Mutating a minibinder against a Rikenellaceae phosphohistidine phosphatase

The target was a phosphohistidine phosphatase from Rikenellaceae, with this sequence: MKRLYIVRHGAAQSSFEAGSDFARRLVPAGEERVRAVAEHFAALPEVVFPQRIVSSAAPRAAQTARIWASVLGVGAERYAETAELYRGGPAVYLDTIVRSLPDEVSCAMAVGHNPAVSELLASLTGVPAGEYLMRKGDAACVAFDLPDDARWEELYAAEGEMERYLIAASV

The starting design was a minibinder of 64 residues: MNFFSYFNIDEFFDTIRNFIVGEEQFEEILKEMEKQGLSLESPPEELREFLKENFPEVYEEIFD

The site on the target had two chemically different parts. One was a basic pocket around Arg8, His9, Arg24, Arg60 and Asn114, with Arg135 and Lys136 nearby. There the binder placed Glu60 and Glu61, from its fourth helix, and its terminal Asp64. The other was a more nonpolar surface that included target Pro90, Pro115, Ala129, Gly130 and Leu133, along with the polar Glu119 and Ser123. Across it lay the binder's N-terminal loop and first helix.

At each step, a script mutated the best design so far, the incumbent. All structures and binding effects here were model predictions, and experiments might show something different.

1. Changing Glu11 to Leu, in the first helix, left computed binding about level. Both side chains rested against target Ala129, and binder Tyr6 added a backbone hydrogen bond to target Glu119. A nonpolar residue might seem the natural partner for alanine, but the methylene groups of glutamate may have served just as well. The starting design remained the incumbent.

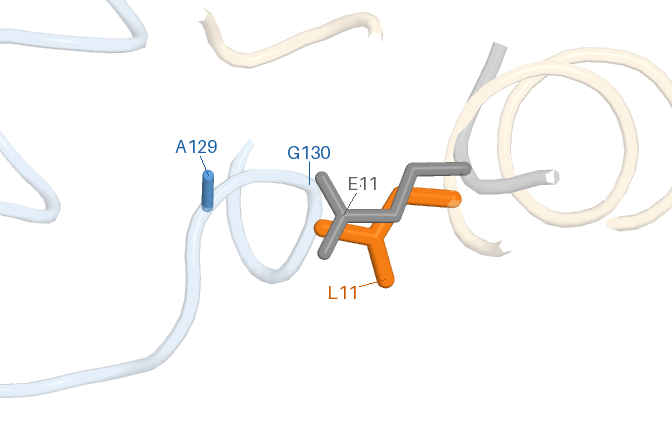
Glu11 to Leu beside target Ala129 and Gly130, with the old side chain in gray, the new one in orange and target residues in blue. Throughout, dashed lines are the polar contacts of just the one model drawn; the discussion ignores those that don't recur across predictions.

2. Thr15 to Arg, Ile20 to Val, Glu60 to Asp and Asp64 to Glu were together predicted to weaken binding. In the incumbent, Thr15 and Ile20 lay against target Leu133, while the two acids formed salt bridges in the basic pocket. The variant could not be placed reliably on the target, so its contacts offered no way to divide the blame. It was dropped.

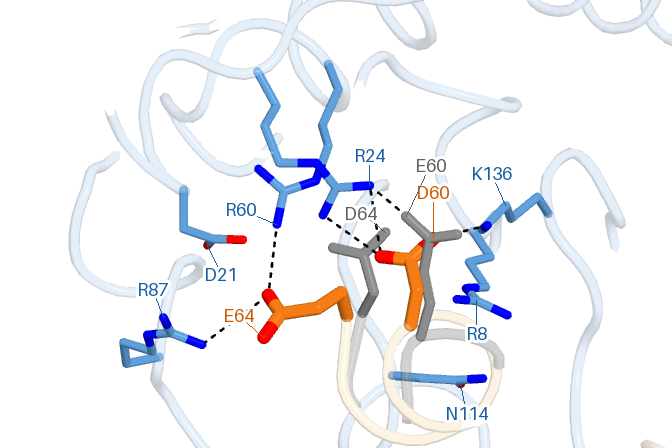
Asp64 to Glu and Glu60 to Asp among target Arg8, Arg24, Arg60 and Lys136.

3. With Phe4 to Ile, Thr15 to Ile, Phe19 to Gln and Glu60 to Asp, computed binding went up. Phe4 had lacked a steady partner, whereas Ile4 met target Ala122 and Ala129 and hydrogen-bonded through its backbone to Ser123. In the first helix, Ile15 covered target Gly130 as well as Leu133, and Gln19 replaced the ring's packing with hydrogen bonds to the backbone of those same residues. Asp60 retained the salt bridges to target Arg24 and Lys136. Broader nonpolar contact and the pairing of exposed backbone groups plausibly helped, though no mutation was isolated. All four were carried forward.

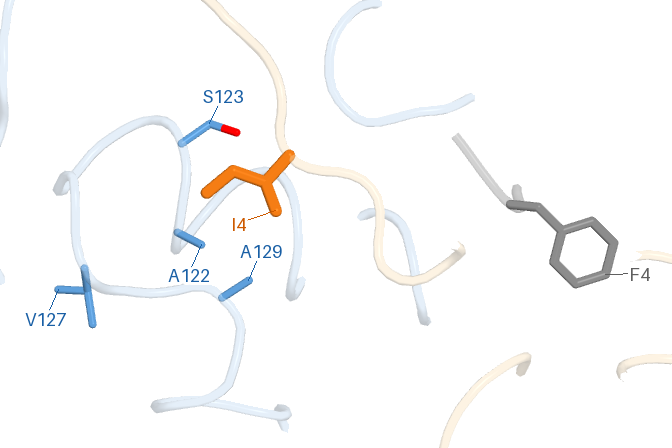
Phe4 to Ile near target Ala122, Ser123, Val127 and Ala129, with the old binder laid onto the new pose.

4. Ser5 to Asp, Gln19 to Arg, Glu57 to Pro and Asp64 to Gly sent computed binding far down. No dependable bound arrangement emerged. Glycine removed the side chain that had paired with target Arg24 and Arg60, and arginine may have disturbed the hydrogen bonds made by binder Gln19. Glu57 had no regular partner on the target, but a proline there could have distorted the fourth helix. The incumbent stood.

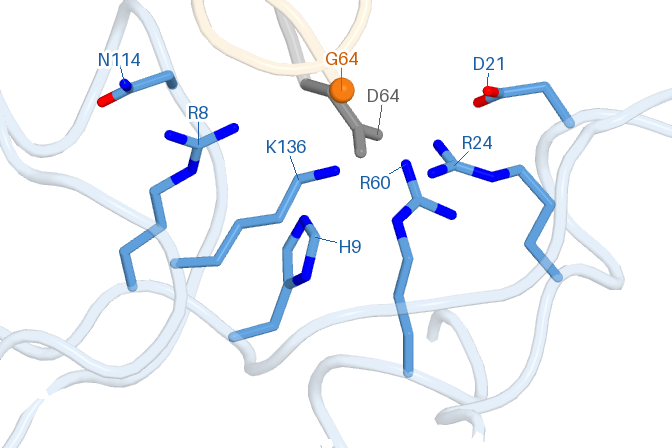
Asp64 to Gly, with target Arg8, Asp21, Arg24 and Arg60.

5. Asp64 to Gln, alone, was predicted to weaken binding greatly. The aspartate had formed salt bridges with target Arg24 and Arg60, despite lying near the like charge of target Asp21. With glutamine, the binder's position became uncertain. The longer, neutral side chain probably suited the arginines poorly, although this step could not separate length from charge. Asp64 stayed.

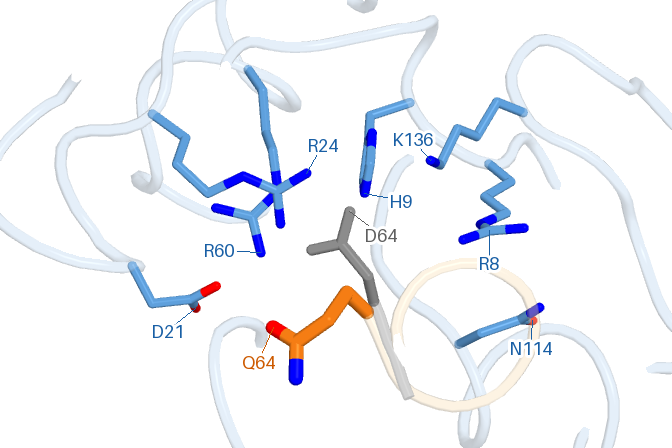
Asp64 to Gln in the pocket containing target His9, Asp21, Arg24 and Arg60.

6. Phe3 to Ile, Phe7 to Met and Ile20 to Val raised computed binding. The N-terminal loop changed partners. Phe3 had lain against target Pro90, Ala91, Leu94 and Ser123; Ile3 instead met target Tyr156, while binder Ile4 left Ala122 and Ser123 to take over Pro90 and Ala91. Phe7 had no lasting contact in the incumbent, but Met7 reached target Glu119, Ala129 and Gly130, with a backbone hydrogen bond to Glu119. The smaller Val20 only grazed target Leu133 and Arg135. A better-seated loop was a reasonable explanation, and the three mutations entered the incumbent together.

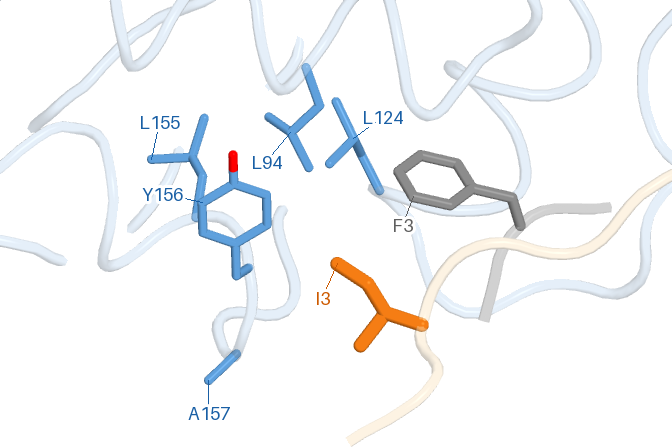
Phe3 to Ile near target Leu94, Leu155 and Tyr156, with the old binder laid onto the new pose.

7. When Ile62 was changed to Ala, in the fourth helix, computed binding went down. Isoleucine had leaned on target Leu133, whereas alanine lost that contact and only brushed target Asn114 and Pro115. A lone methyl group probably left too little nonpolar bulk there. The mutation was discarded.

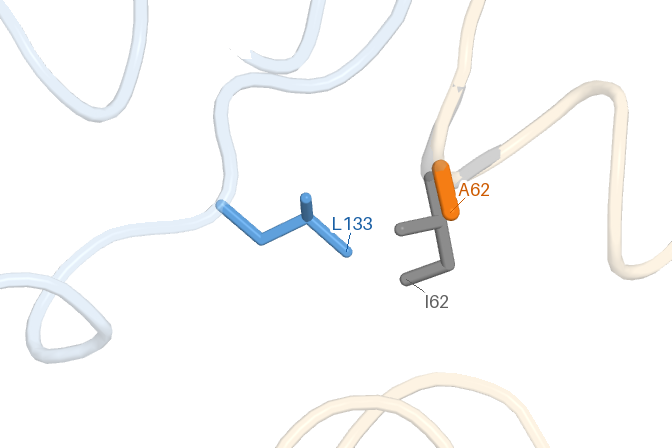
Ile62 to Ala beside target Leu133.

8. Ile62 to Val was predicted to strengthen binding. Valine made only glancing contact with target Asn114, Pro115 and Leu133, so the contacts did not explain the gain. Perhaps it fitted more easily than isoleucine while keeping the branched, nonpolar bulk that alanine lacked. Val62 was carried forward.

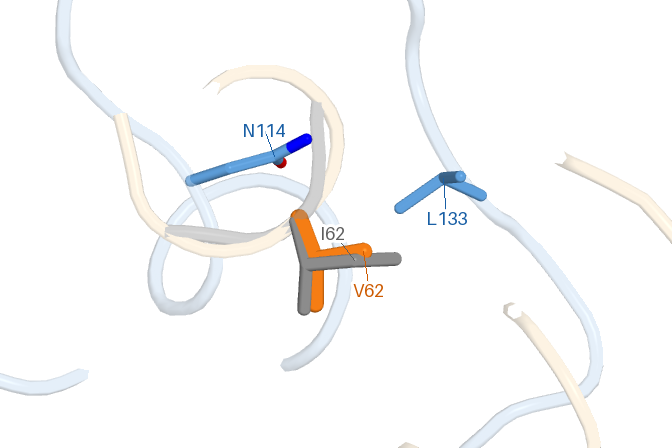
Ile62 to Val, with target Asn114 and Leu133.

9. After Phe12 to Trp, Phe63 to His and Asp64 to Gln, computed binding fell sharply. Trp12 lost the contact with target Pro115, while His63 preserved its own. Gln64 kept the backbone hydrogen bonds to target Arg8 and Asn114, but its side chain engaged target Asp21 instead of Arg24 and Arg60. Salt bridges gained by binder Asp60 did not compensate. Given step 5, glutamine was the leading suspect, though the other mutations may have contributed. None was kept.

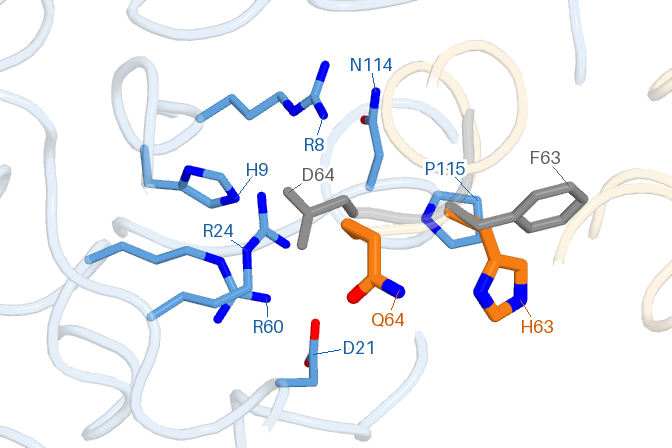
Asp64 to Gln and Phe63 to His, with target Asp21, Arg24, Arg60 and Pro115.

10. Met1 to Tyr, Asn2 to Phe, Ile3 to Asn and Met7 to Ile, all in the N-terminal loop, lowered computed binding. The first three positions ended up without stable partners, giving up contact with target Tyr156. Ile7 held target Glu119 and Ala129 but missed Gly130, and binder Ile4 came away from target Pro90 and Ala91. New hydrogen bonds from binder Ser5 and Tyr6 to target Glu119 apparently did not make up the difference. The incumbent was retained.

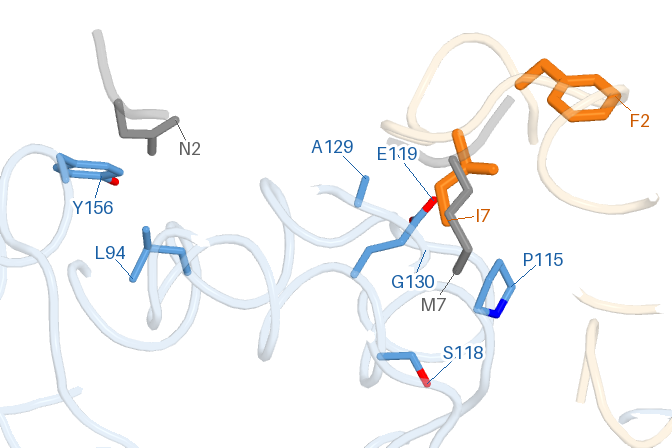
Met7 to Ile and Asn2 to Phe, with target Glu119, Ala129, Gly130 and Tyr156.

11. The combination of Asn2 to Ser, Glu11 to Ser, Glu61 to Asp and Asp64 to Ser was predicted to weaken binding severely. It yielded no trustworthy complex to inspect. In the incumbent, Glu61 had formed a salt bridge with target Arg135, and Asp64 with target Arg24 and Arg60. Shortening one acid while removing the other may have loosened the hold on the pocket, but no single mutation could be blamed. The set was rejected.

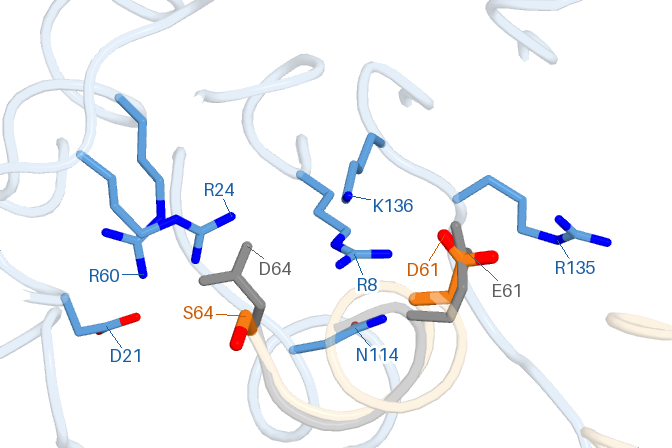
Asp64 to Ser and Glu61 to Asp among target Arg8, Arg24, Arg60 and Arg135.

12. With Met7 to Leu alone, computed binding went down. Leucine kept the contacts with target Glu119 and Ala129 but, like isoleucine in step 10, missed Gly130. Binder Tyr6 also lost its packing against Glu119, although Gln19 gained a hydrogen bond to the target's Gly130 backbone. Methionine's longer, unbranched chain may have followed this surface better than a branched one. Met7 stayed.

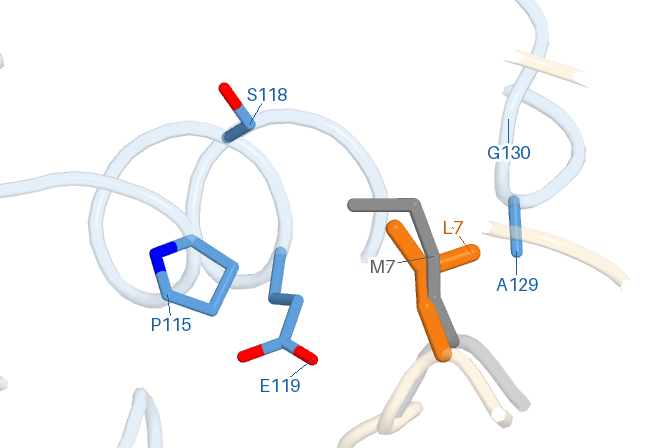
Met7 to Leu beside target Glu119, Ala129 and Gly130.

13. Tyr6 to Met, Glu11 to Tyr, Val20 to Lys and Val62 to Phe brought a large drop in computed binding. The variant had no convincing placement, leaving only the old contacts as a guide. Tyr6 had covered target Pro90 and Glu119. A lysine at binder position 20 could have put positive charge near target Arg135, and phenylalanine may have crowded the space that suited Val62. The incumbent was unchanged.

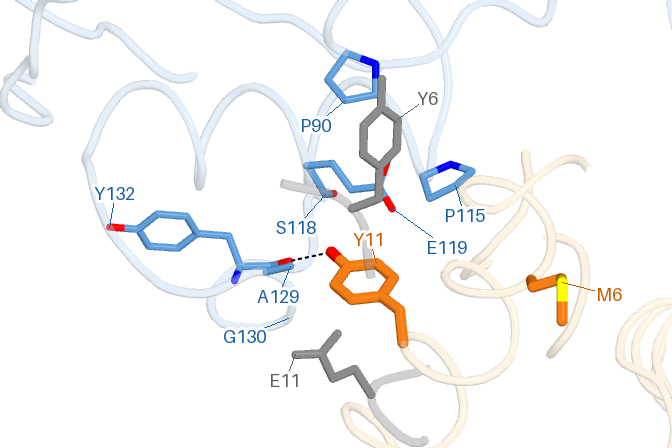
Glu11 to Tyr and Tyr6 to Met, with target Pro90, Glu119, Ala129 and Tyr132.

14. Asn2 to Ser made essentially no difference to computed binding. Serine gave up the contact with target Tyr156, while at the other end of the binder Asp60 gained salt bridges to target Arg24 and Lys136. Either these changes offset each other or the tyrosine contact mattered little. The incumbent kept Asn2.

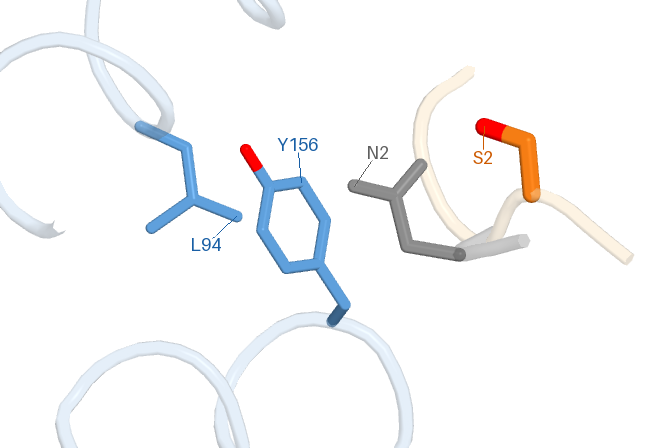
Asn2 to Ser near target Leu94 and Tyr156.

15. Changing Val62 to Asn was predicted to weaken binding by a wide margin. Valine had touched target Asn114, Pro115 and Leu133 only lightly, yet with asparagine the binder could no longer be positioned with confidence. The two residues are similar in size, which pointed to chemistry: an amide is costly to shield from water unless it finds hydrogen-bond partners. An effect on the binder's own packing was also possible. Val62 remained.

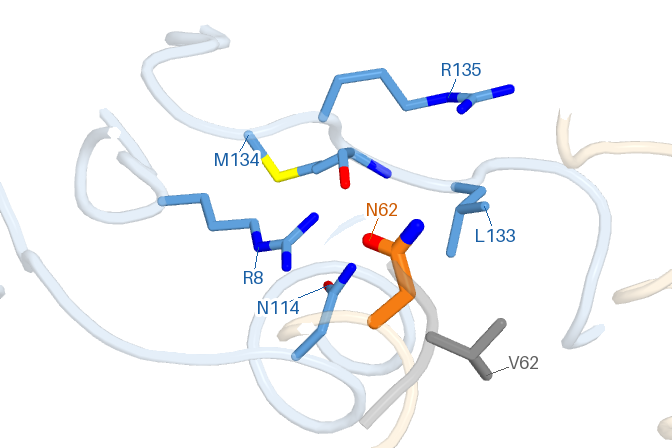
Val62 to Asn near target Asn114, Leu133 and Arg135, with the variant laid onto the earlier design's pose.

16. Following Ile4 to Asn, Val20 to Ile, Pro43 to Ser and Asp60 to Glu, computed binding went down steeply. Asn4 lost the nonpolar contact with target Pro90 and Ala91, and neighbouring binder Ser5 lost its backbone hydrogen bond to target Ser123. Meanwhile Ile20 regained packing against target Leu133, and Glu60 formed salt bridges with target Arg24 and Lys136. Release of the N-terminal loop seemed the likeliest cause, although losing Pro43, which had no steady target contact, could have affected the fold. All four were set aside.

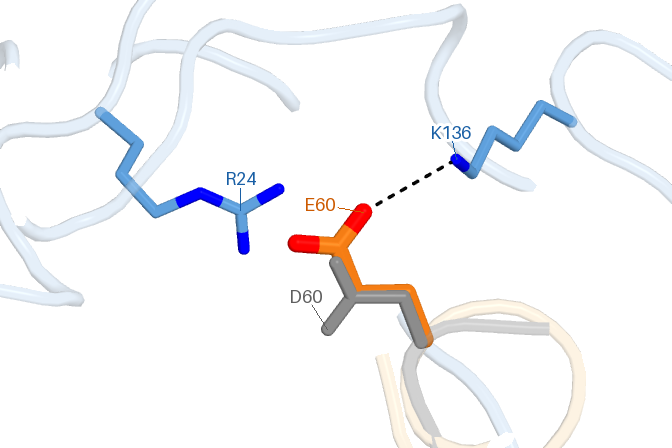
Asp60 to Glu beside target Arg24 and Lys136.

17. Ser5 to Arg, Phe12 to Ala, Asp14 to Lys and Asp64 to Ser were together predicted to strengthen binding. Arg5 kept the backbone hydrogen bond to target Ser123, lay along Ser123, Gly126 and Val127, and hydrogen-bonded to the Val127 backbone. Ser64 replaced the salt bridges to target Arg24 and Arg60 with hydrogen bonds and removed the like charge beside target Asp21. Binder Asp60 gained salt bridges to target Arg24 and Lys136, and Glu61 gained one to Lys136. On the other hand, Ala12 left target Pro115 and Met7 left target Ala129 and Gly130, while position 14 still had no steady partner. Ser64 had also appeared in step 11, so its value could not be judged apart from its companions; here Glu61 was intact. The variant became the incumbent.

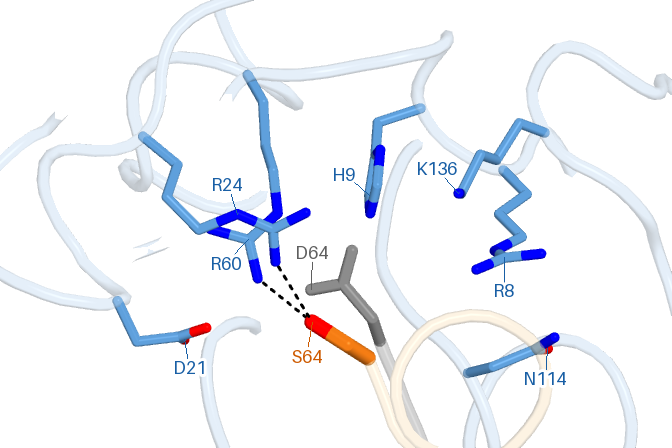
Asp64 to Ser among target Arg8, Asp21, Arg24, Arg60 and Asn114.

18. Arg5 to Trp, Met7 to Asn and Ser64 to Tyr drove computed binding far down. The binder shifted on the target. Trp5 left the stretch around target Val127 for Pro115, Ser118, Glu119, Gly130 and Leu133, while Asn7 found no lasting partner and binder Ile4 and Tyr6 both lost target Pro90. Tyr64 engaged target Arg87 instead of Arg24 and Arg60. The large rings seemed to have found new contacts at the expense of the established ones, and the incumbent held.

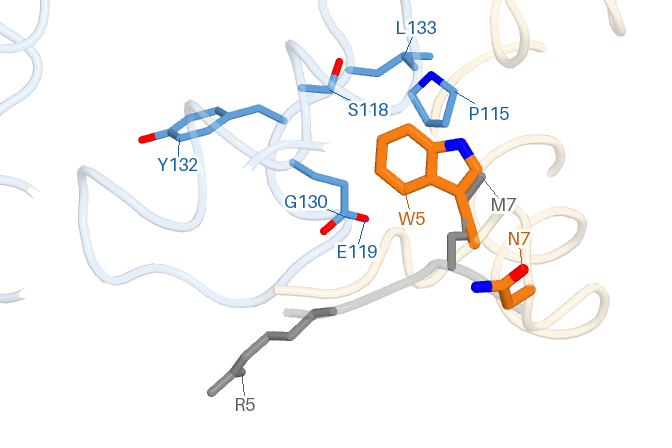
Arg5 to Trp and Met7 to Asn near target Pro115, Glu119, Gly130 and Leu133, with the old binder laid onto the new pose.

The best design overall came from step 17: MNIIRYMNIDEAFKIIRNQVVGEEQFEEILKEMEKQGLSLESPPEELREFLKENFPEVYDEVFS

It accumulated the mutations of steps 3, 6, 8 and 17. Its computed binding was far above that of the starting design, and its interface was predicted with confidence.

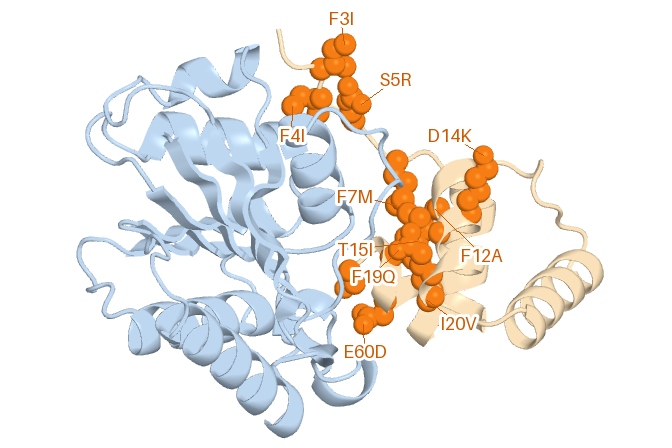
The whole final complex, with the target in pale blue, the binder in pale orange and side chains that differ from the start as orange spheres.

At the basic pocket, the predictions favored acids at binder positions 60 and 61, facing target Arg8, Arg24, Arg135 and Lys136. They favored a short polar residue at position 64, able to reach target Arg24 and Arg60 while its backbone bonded to Arg8 and Asn114. Aspartate served, as did serine in one combination. Glutamine was strongly disfavored, and glutamate, glycine and tyrosine appeared only in losing combinations. Position 62 did best with a compact, branched, nonpolar side chain: valine came ahead of isoleucine, with alanine behind and asparagine far behind.

On the neighbouring surface, the favored design placed Ile4 on target Pro90 and Ala91, Arg5 along target Ser123, Gly126 and Val127, and Tyr6 and Met7 against target Glu119. Its first helix offered nonpolar Ile15 to target Gly130 and Leu133, and the backbone of Gln19 to target Arg135. Most of these residues arrived in groups, so their individual worth remained uncertain, although methionine beat leucine directly at position 7. Overall, the predictions argued against branching at position 7, an amide at position 62, a long side chain at position 64, and combinations that pulled the N-terminal loop off target Pro90 and Ala91.